Target, a SnoaL-like domain-containing protein: MTRTDLHSDALPSTVRGFLAAGTVHDADTASSFLTADVVVVDQDETFRGRDEVHAFLRDAGSEFEYTTEQTGARRVDDDHWVVTLRLEGTFPGGVAELDYRFTLRAGLIAELVIANHEA

Starting binder, a nanobody of 117 residues: DVQLVESGGGVVQPGGSLRLSCVASGYLVGIIMYGWYRQAPGKEREKVAHILGRDGEFYADSAKGRFTISRDESKNTVYLQMNSLRPEDTAAYYCRAAGAFGFDAYWGQGTLVTVSS

The two are predicted to dock like this:
Amino acid sequence: MTRTDLHSDALPSTVRGFLAAGTVHDADTASSFLTADVVVVDQDETFRGRDEVHAFLRDAGSEFEYTTEQTGARRVDDDHWVVTLRLEGTFPGGVAELDYRFTLRAGLIAELVIANHEA
Amino acid sequence: DVQLVESGGGVVQPGGSLRLSCVASGYLVGIIMYGWYRQAPGKEREKVAHILGRDGEFYADSAKGRFTISRDESKNTVYLQMNSLRPEDTAAYYCRAAGAFGFDAYWGQGTLVTVSS
């Protein structure tokens, strides 16, 4: 098991900025961290390009109230990072633990895969 | 709880058209995407089209120019208009409704489309 738990300050500023914008549902700011050809995969649904990903970021979770807590972070290499988030709130089930798997290219997010965290 | 009921499948000749309907009911809060998927015998299920929000449309390459996804919010209904049908479009067609982050996701039971001469 090659797990490295990281303090949030160890994450790339792009990843930190993206997650902070997401916490406040600021899709415009979140989109500024993305490549033009970004791909987001959320629970096996794929969204491609800045326009579609912006719409996803704007609408994702917007009908619910929930808190977001970072519970883990791992560097795979300089361009691949995994952040684990715990969401608690009004959505069905009330609790979700998610891995955000980032692929960076030239300091921007080129791919984000969101899936259930498996311990 | 959400229910999705597809209709409009059937047998049609090559070059023909069909319109599939998917009526959504129940607690639709948090649903951000509706999609059409298909599964041909012996093949994996594949996305055909989706609509994100009100007008964010996506089409698989096999569907572009021939199929149109649309949504009537007042009827909670999603449509797939399929034109210029080919034998390779033969499949069970499934409606999907999904929220973000795995909060909720639902499938219909499917409607069969057969394209044969």

The target site combined an acidic rim (D42, E45, D51, E52, D59, E63) with two hydrophobic regions, one around F47, A55 and F56, the other around F64, L87, F91, L98 and I114. The starting binder met the first with I32 of CDR1 and H50 and L52 of CDR2, and the second with F101 and F103 of CDR3. Binder Y37, K47 and R96 made polar contacts with target E45.

Numbering is sequential along each chain. All structures and changes in binding described here were predicted, and none was measured. Each step edited the best design so far, called the parent sequence, and was compared with it.

## Step 1: M33H

With M33H in CDR1, predicted affinity rose. Histidine lay against target E45, as methionine had, and its polar ring may have suited that acidic neighbour better. Binder K47 gained a salt bridge to target E52 and a hydrogen bond to the backbone of T46. Binder F58 reached target D51, while binder V29 left target E63. The edit was kept.

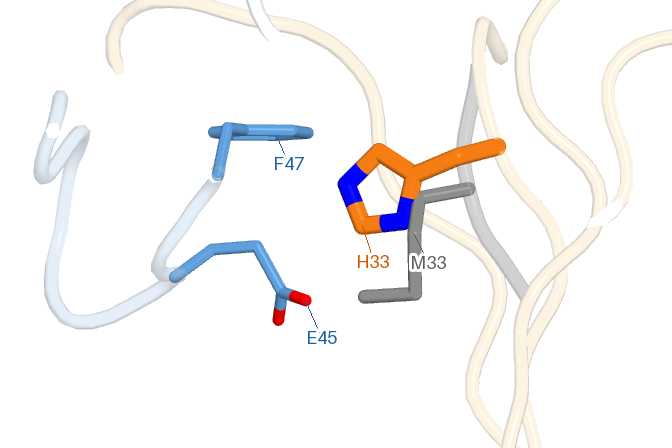
M33H beside target E45 and F47, with the old side chain gray, the new one orange and target residues blue. Throughout, dashed lines are the polar contacts of just the one model drawn; a bond that most other predictions lack is treated as absent in the text.

## Step 2: L52F and D104N

Predicted binding was stronger with L52F in CDR2 and D104N in CDR3. F52 kept leucine's contacts with target F47, A55 and F56 but not E52, and plausibly fitted this aromatic patch better. Binder residue 104 traded a glancing contact with target P92 for one with F64. Both edits were carried forward, their contributions unseparated.

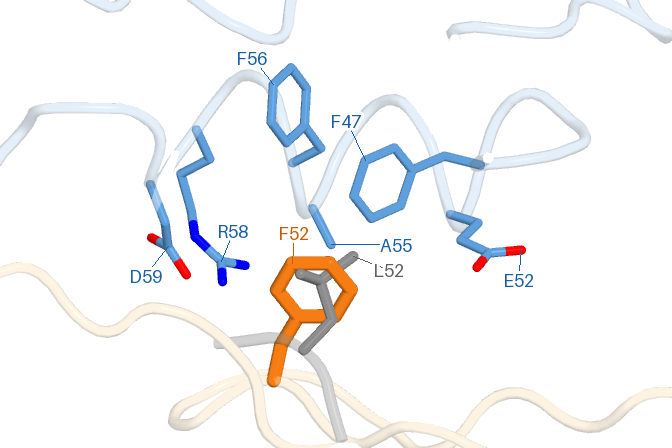
L52F among target F47, E52, A55 and F56.

## Step 3: H50K

H50K in CDR2 sent computed binding sharply down. Histidine had rested on target F47 and hydrogen-bonded to E52, whereas lysine turned to form a salt bridge with E45. Binder G30, I32 and K47 also lost contacts. The new charge pair apparently could not replace a ring that supplied both packing and a hydrogen bond.

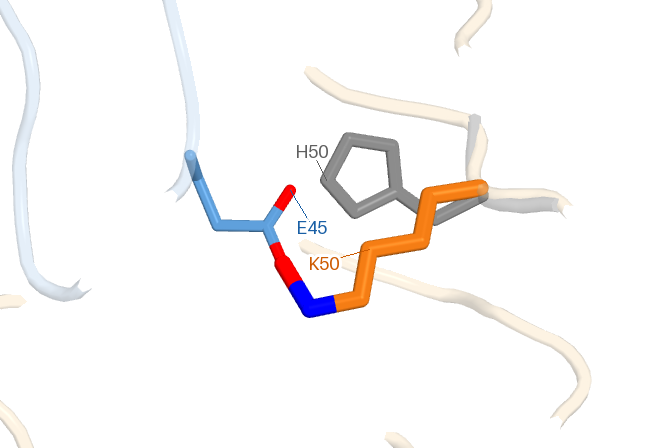
H50K near target E45, with the old binder laid onto the new pose.

## Step 4: G102F

G102F in CDR3 was predicted to be very harmful. Glycine had only grazed target D42 and Q43, while phenylalanine pressed against Q43, A115 and N116. The added contacts did not explain the loss; perhaps the loop needed glycine's small size or backbone freedom.

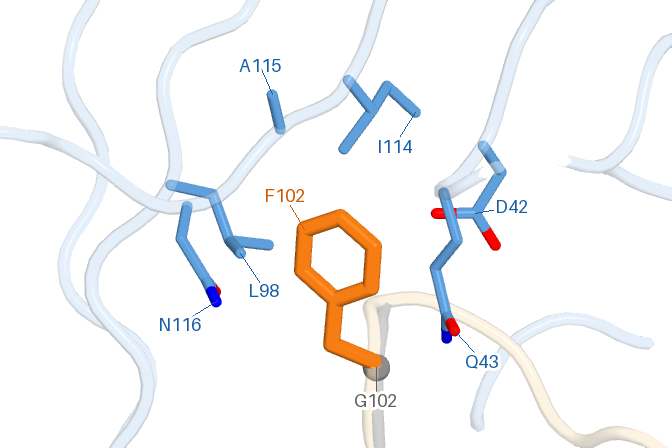
G102F with target D42, Q43, A115 and N116.

## Step 5: F103Y

Predicted affinity fell steeply with F103Y in CDR3. Phenylalanine had nestled among target F64, Y66, L87 and F91, but the variant could not be placed reliably. The extra hydroxyl may have been costly to bury in this largely nonpolar pocket.

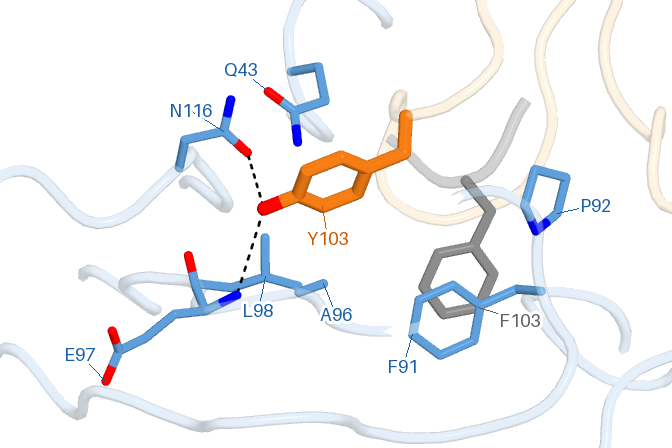
F103Y near target F91, P92, A96 and L98.

## Step 6: F101D

F101D in CDR3 was far inferior by the score. The ring had contacted target A60, L87, L98 and I114, alongside backbone hydrogen bonds with D42 and Q43. No dependable pose emerged for aspartate, whose charge probably suited neither the hydrophobic surface nor nearby target D42.

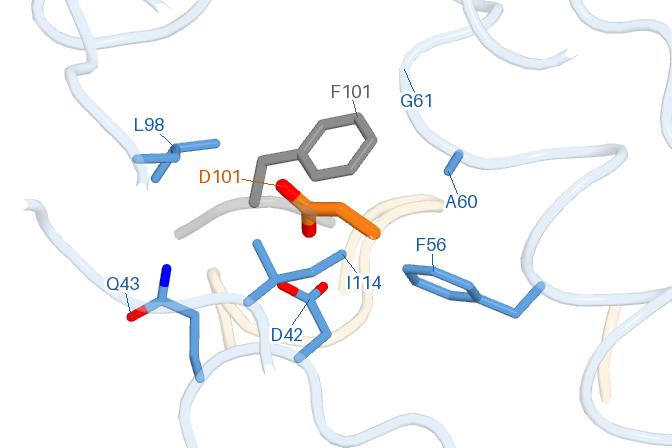
F101D laid onto the earlier design's pose, near target D42, Q43, L98 and I114.

## Step 7: F101T

With F101T, predicted binding was much weaker. The variant's position on the target was uncertain. Since threonine is uncharged, losing the large ring that spanned target A60, L87, L98 and I114 seemed damaging even without a new charge.

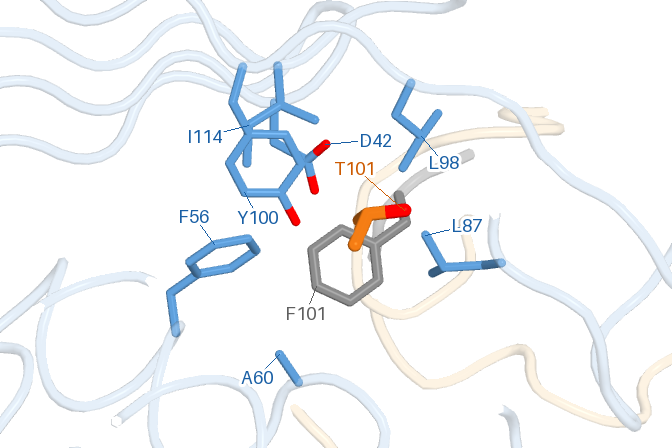
F101T with target A60, L87, L98 and I114.

## Step 8: F58L and F103Q

Computed binding went far down when F58L in CDR2 accompanied F103Q. Binder residue 58 exchanged target D51 for F47 while keeping E52. Q103 left the aromatic pocket and merely brushed target Q43. The binder shifted, its I32 moving from target F56 to F64. The emptied pocket was a likely cause, though the two edits were not separated here.

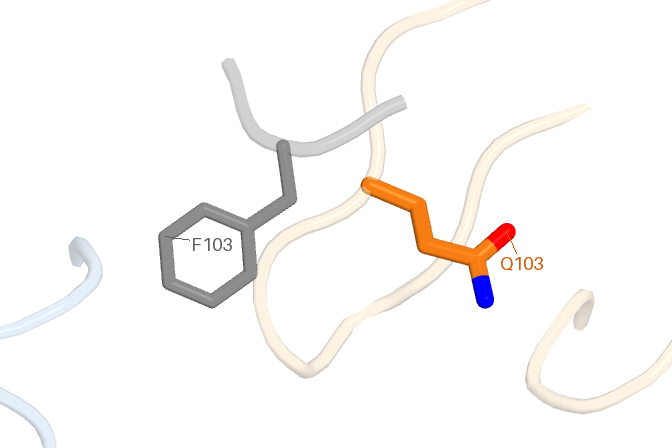
F103Q with the old binder laid onto the new pose and no target residue close enough to draw.

## Step 9: G102Y

G102Y lowered predicted affinity greatly. Glycine's light contact with target D42 and Q43 gave way to a complex too uncertain to interpret. As with phenylalanine, a bulky ring between binder F101 and F103 may have disturbed the loop presenting them.

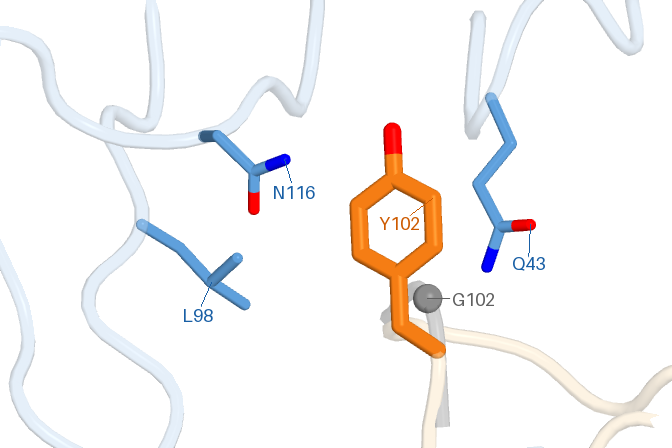
G102Y near target Q43, L98 and N116.

## Step 10: R54E and G102D

Together, R54E in CDR2 and G102D were predicted to be severely harmful. Binder R54 had held no stable contact and G102 only faint ones, and the variant found no trustworthy placement. Added negative charge facing an acidic site, or the loss of glycine, could have been responsible.

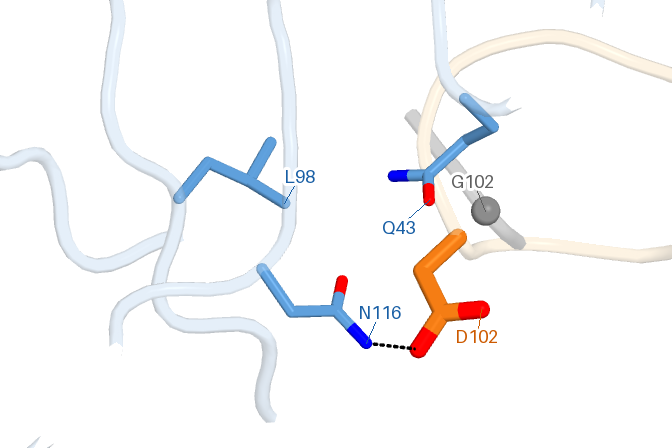
G102D near target Q43, L98 and N116.

## Step 11: D55Y

D55Y in CDR2 made predicted binding far weaker. Aspartate had formed a salt bridge with target R58, which neutral tyrosine could not reproduce. That loss or the added bulk may have mattered, but the modelled pose was too doubtful to tell.

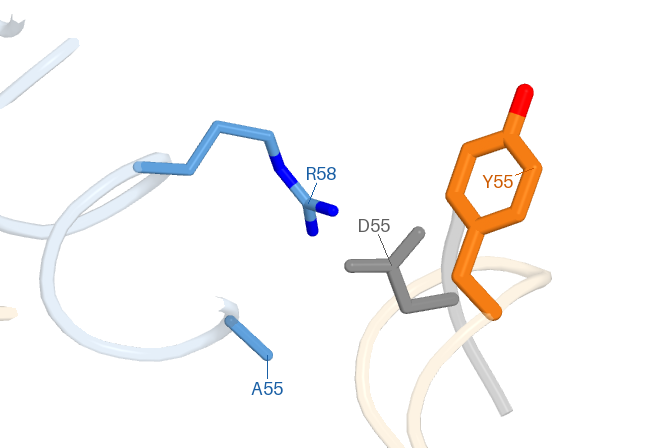
D55Y laid onto the earlier design's pose, beside target A55 and R58.

## Step 12: G53K

Computed binding went up with G53K in CDR2. Glycine had made no lasting contact, whereas lysine reached target E63 in a salt bridge, probably benefiting from the acidic rim. Binder R54 also settled against target R58, and binder D55 gained a backbone hydrogen bond with it. G53K joined M33H, L52F and D104N in the parent sequence.

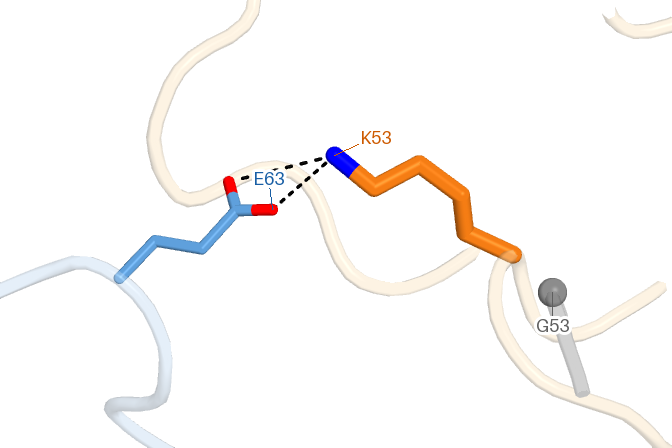
G53K with target E63.

## Step 13: L28F and F101A

The pair L28F in CDR1 and F101A was inferior by the score. Binder residue 28 only skimmed target E63 in either form. A101 kept the backbone hydrogen bonds with target D42 and Q43 but lost the hydrophobic packing. Binder F103 slipped from target F64 and L87, and binder K53 lost its salt bridge, although binder R96 gained one with target D44. The contacts pointed to F101A without isolating it.

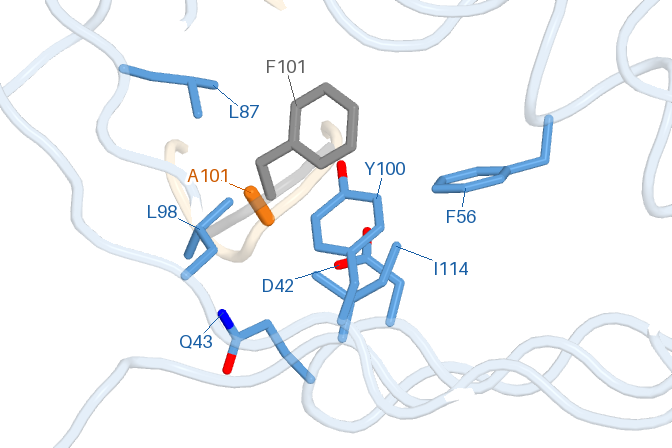
F101A among target D42, Q43, L87, L98 and I114.

## Step 14: F52Y and D55E

Predicted affinity fell with F52Y and D55E. Y52 kept the ring's packing and added a hydrogen bond to target E52. E55 replaced a backbone hydrogen bond to target R58 with a salt bridge, and hydrogen-bonded to target H54. Binder H50, however, stopped packing against target F47 and E52 and bonded to E45. This disturbance may have outweighed the gains, and either edit could have caused it.

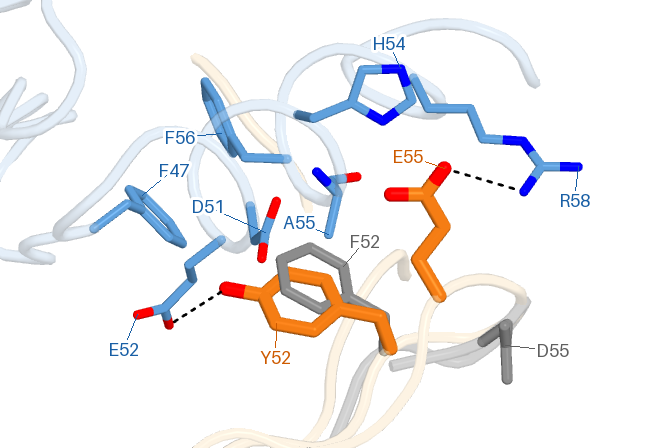
F52Y and D55E with target F47, E52, H54 and R58.

## Step 15: G30D

G30D in CDR1 was predicted to be harmful. The backbone hydrogen bond with target E63 survived, and aspartate added packing against E63 and F64. It also put a negative charge beside that glutamate, making repulsion a likely cost. Elsewhere, binder F101 lost touch with target L87.

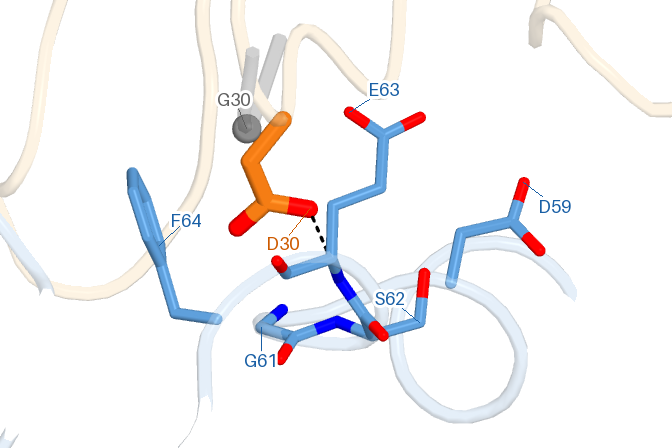
G30D beside target D59, E63 and F64.

## Step 16: F103Q

F103Q alone gave weaker predicted binding. Glutamine abandoned target F64, Y66, L87 and F91 and scarcely reached N116. With no accompanying edit, this supported the inference that the pocket preferred a nonpolar ring.

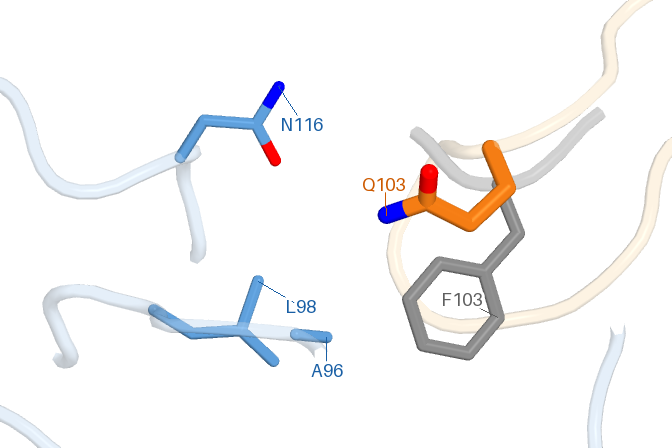
F103Q near target A96, L98 and N116, with the old binder laid onto the new pose.

## Step 17: F58E and F103Y

With F58E and F103Y, computed binding went down markedly. Binder F58 had covered target D51, E52 and A55, while glutamate touched only E52, a like charge. Y103 lay on target F91 and P92, having lost F64, Y66 and L87. Repulsion and poorer pocket filling may both have contributed.

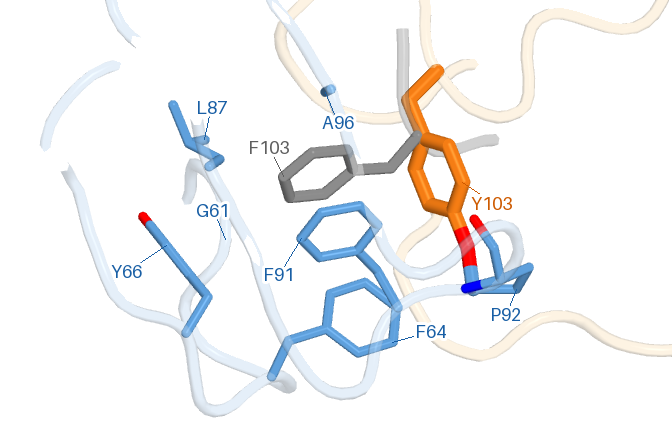
F103Y with target F64, Y66, L87, F91 and P92.

## Step 18: L28H and F52L

L28H combined with F52L was far inferior by the score. Binder residue 28 remained on the fringe of target E63. Leucine at binder position 52 only grazed target F47, E52 and A55 and no longer met F56. Binder D55 and F58 also lost contacts. This agreed with step 2 in suggesting a role for the ring, although neither step changed it alone.

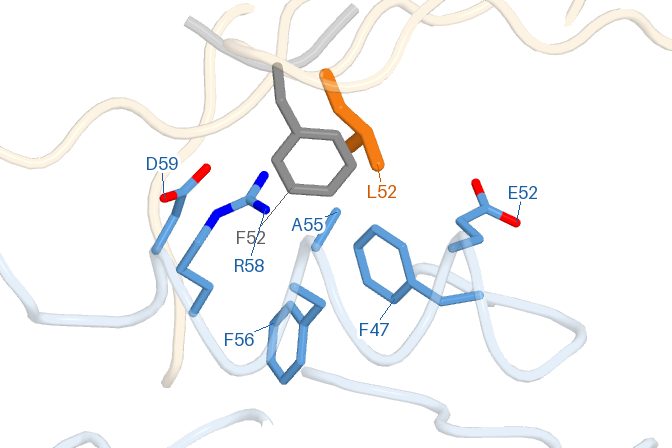
F52L among target F47, E52, A55 and F56.

## What the predictions favored

The best design came from step 12 and carried M33H, L52F, G53K and D104N. Its predicted binding was far stronger than that of the start, and its interface was modelled with confidence.

Final sequence: DVQLVESGGGVVQPGGSLRLSCVASGYLVGIIHYGWYRQAPGKEREKVAHIFKRDGEFYADSAKGRFTISRDESKNTVYLQMNSLRPEDTAAYYCRAAGAFGFNAYWGQGTLVTVSS

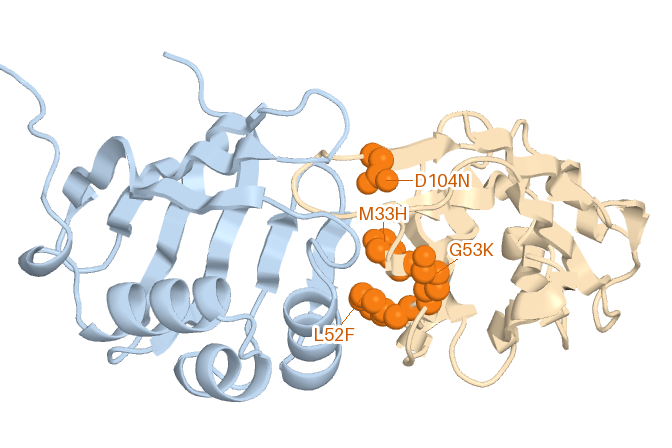
The final complex, with the target pale blue, the binder pale orange and side chains that differ from the start as orange spheres.

The predictions favored phenylalanines at binder positions 101 and 103, filling the hydrophobic region around target L87, with glycine between them. On the patch around target F47, they favored binder F52 beside a hydrogen-bonding H50, with binder F58 covering the adjoining helix.

Around this core, they favored polar and positive partners for the acidic rim: binder H33, Y37, K47 and R96 at target E45, and binder K53 and the G30 backbone at target E63. Binder D55 suited its place opposite the positive target R58.

They disfavored smaller or more polar replacements for the CDR3 rings, even tyrosine at 103, as well as bulk at 102, lysine at 50, tyrosine at 55 and new acids facing the rim. Extra contacts alone did not ensure higher predicted affinity.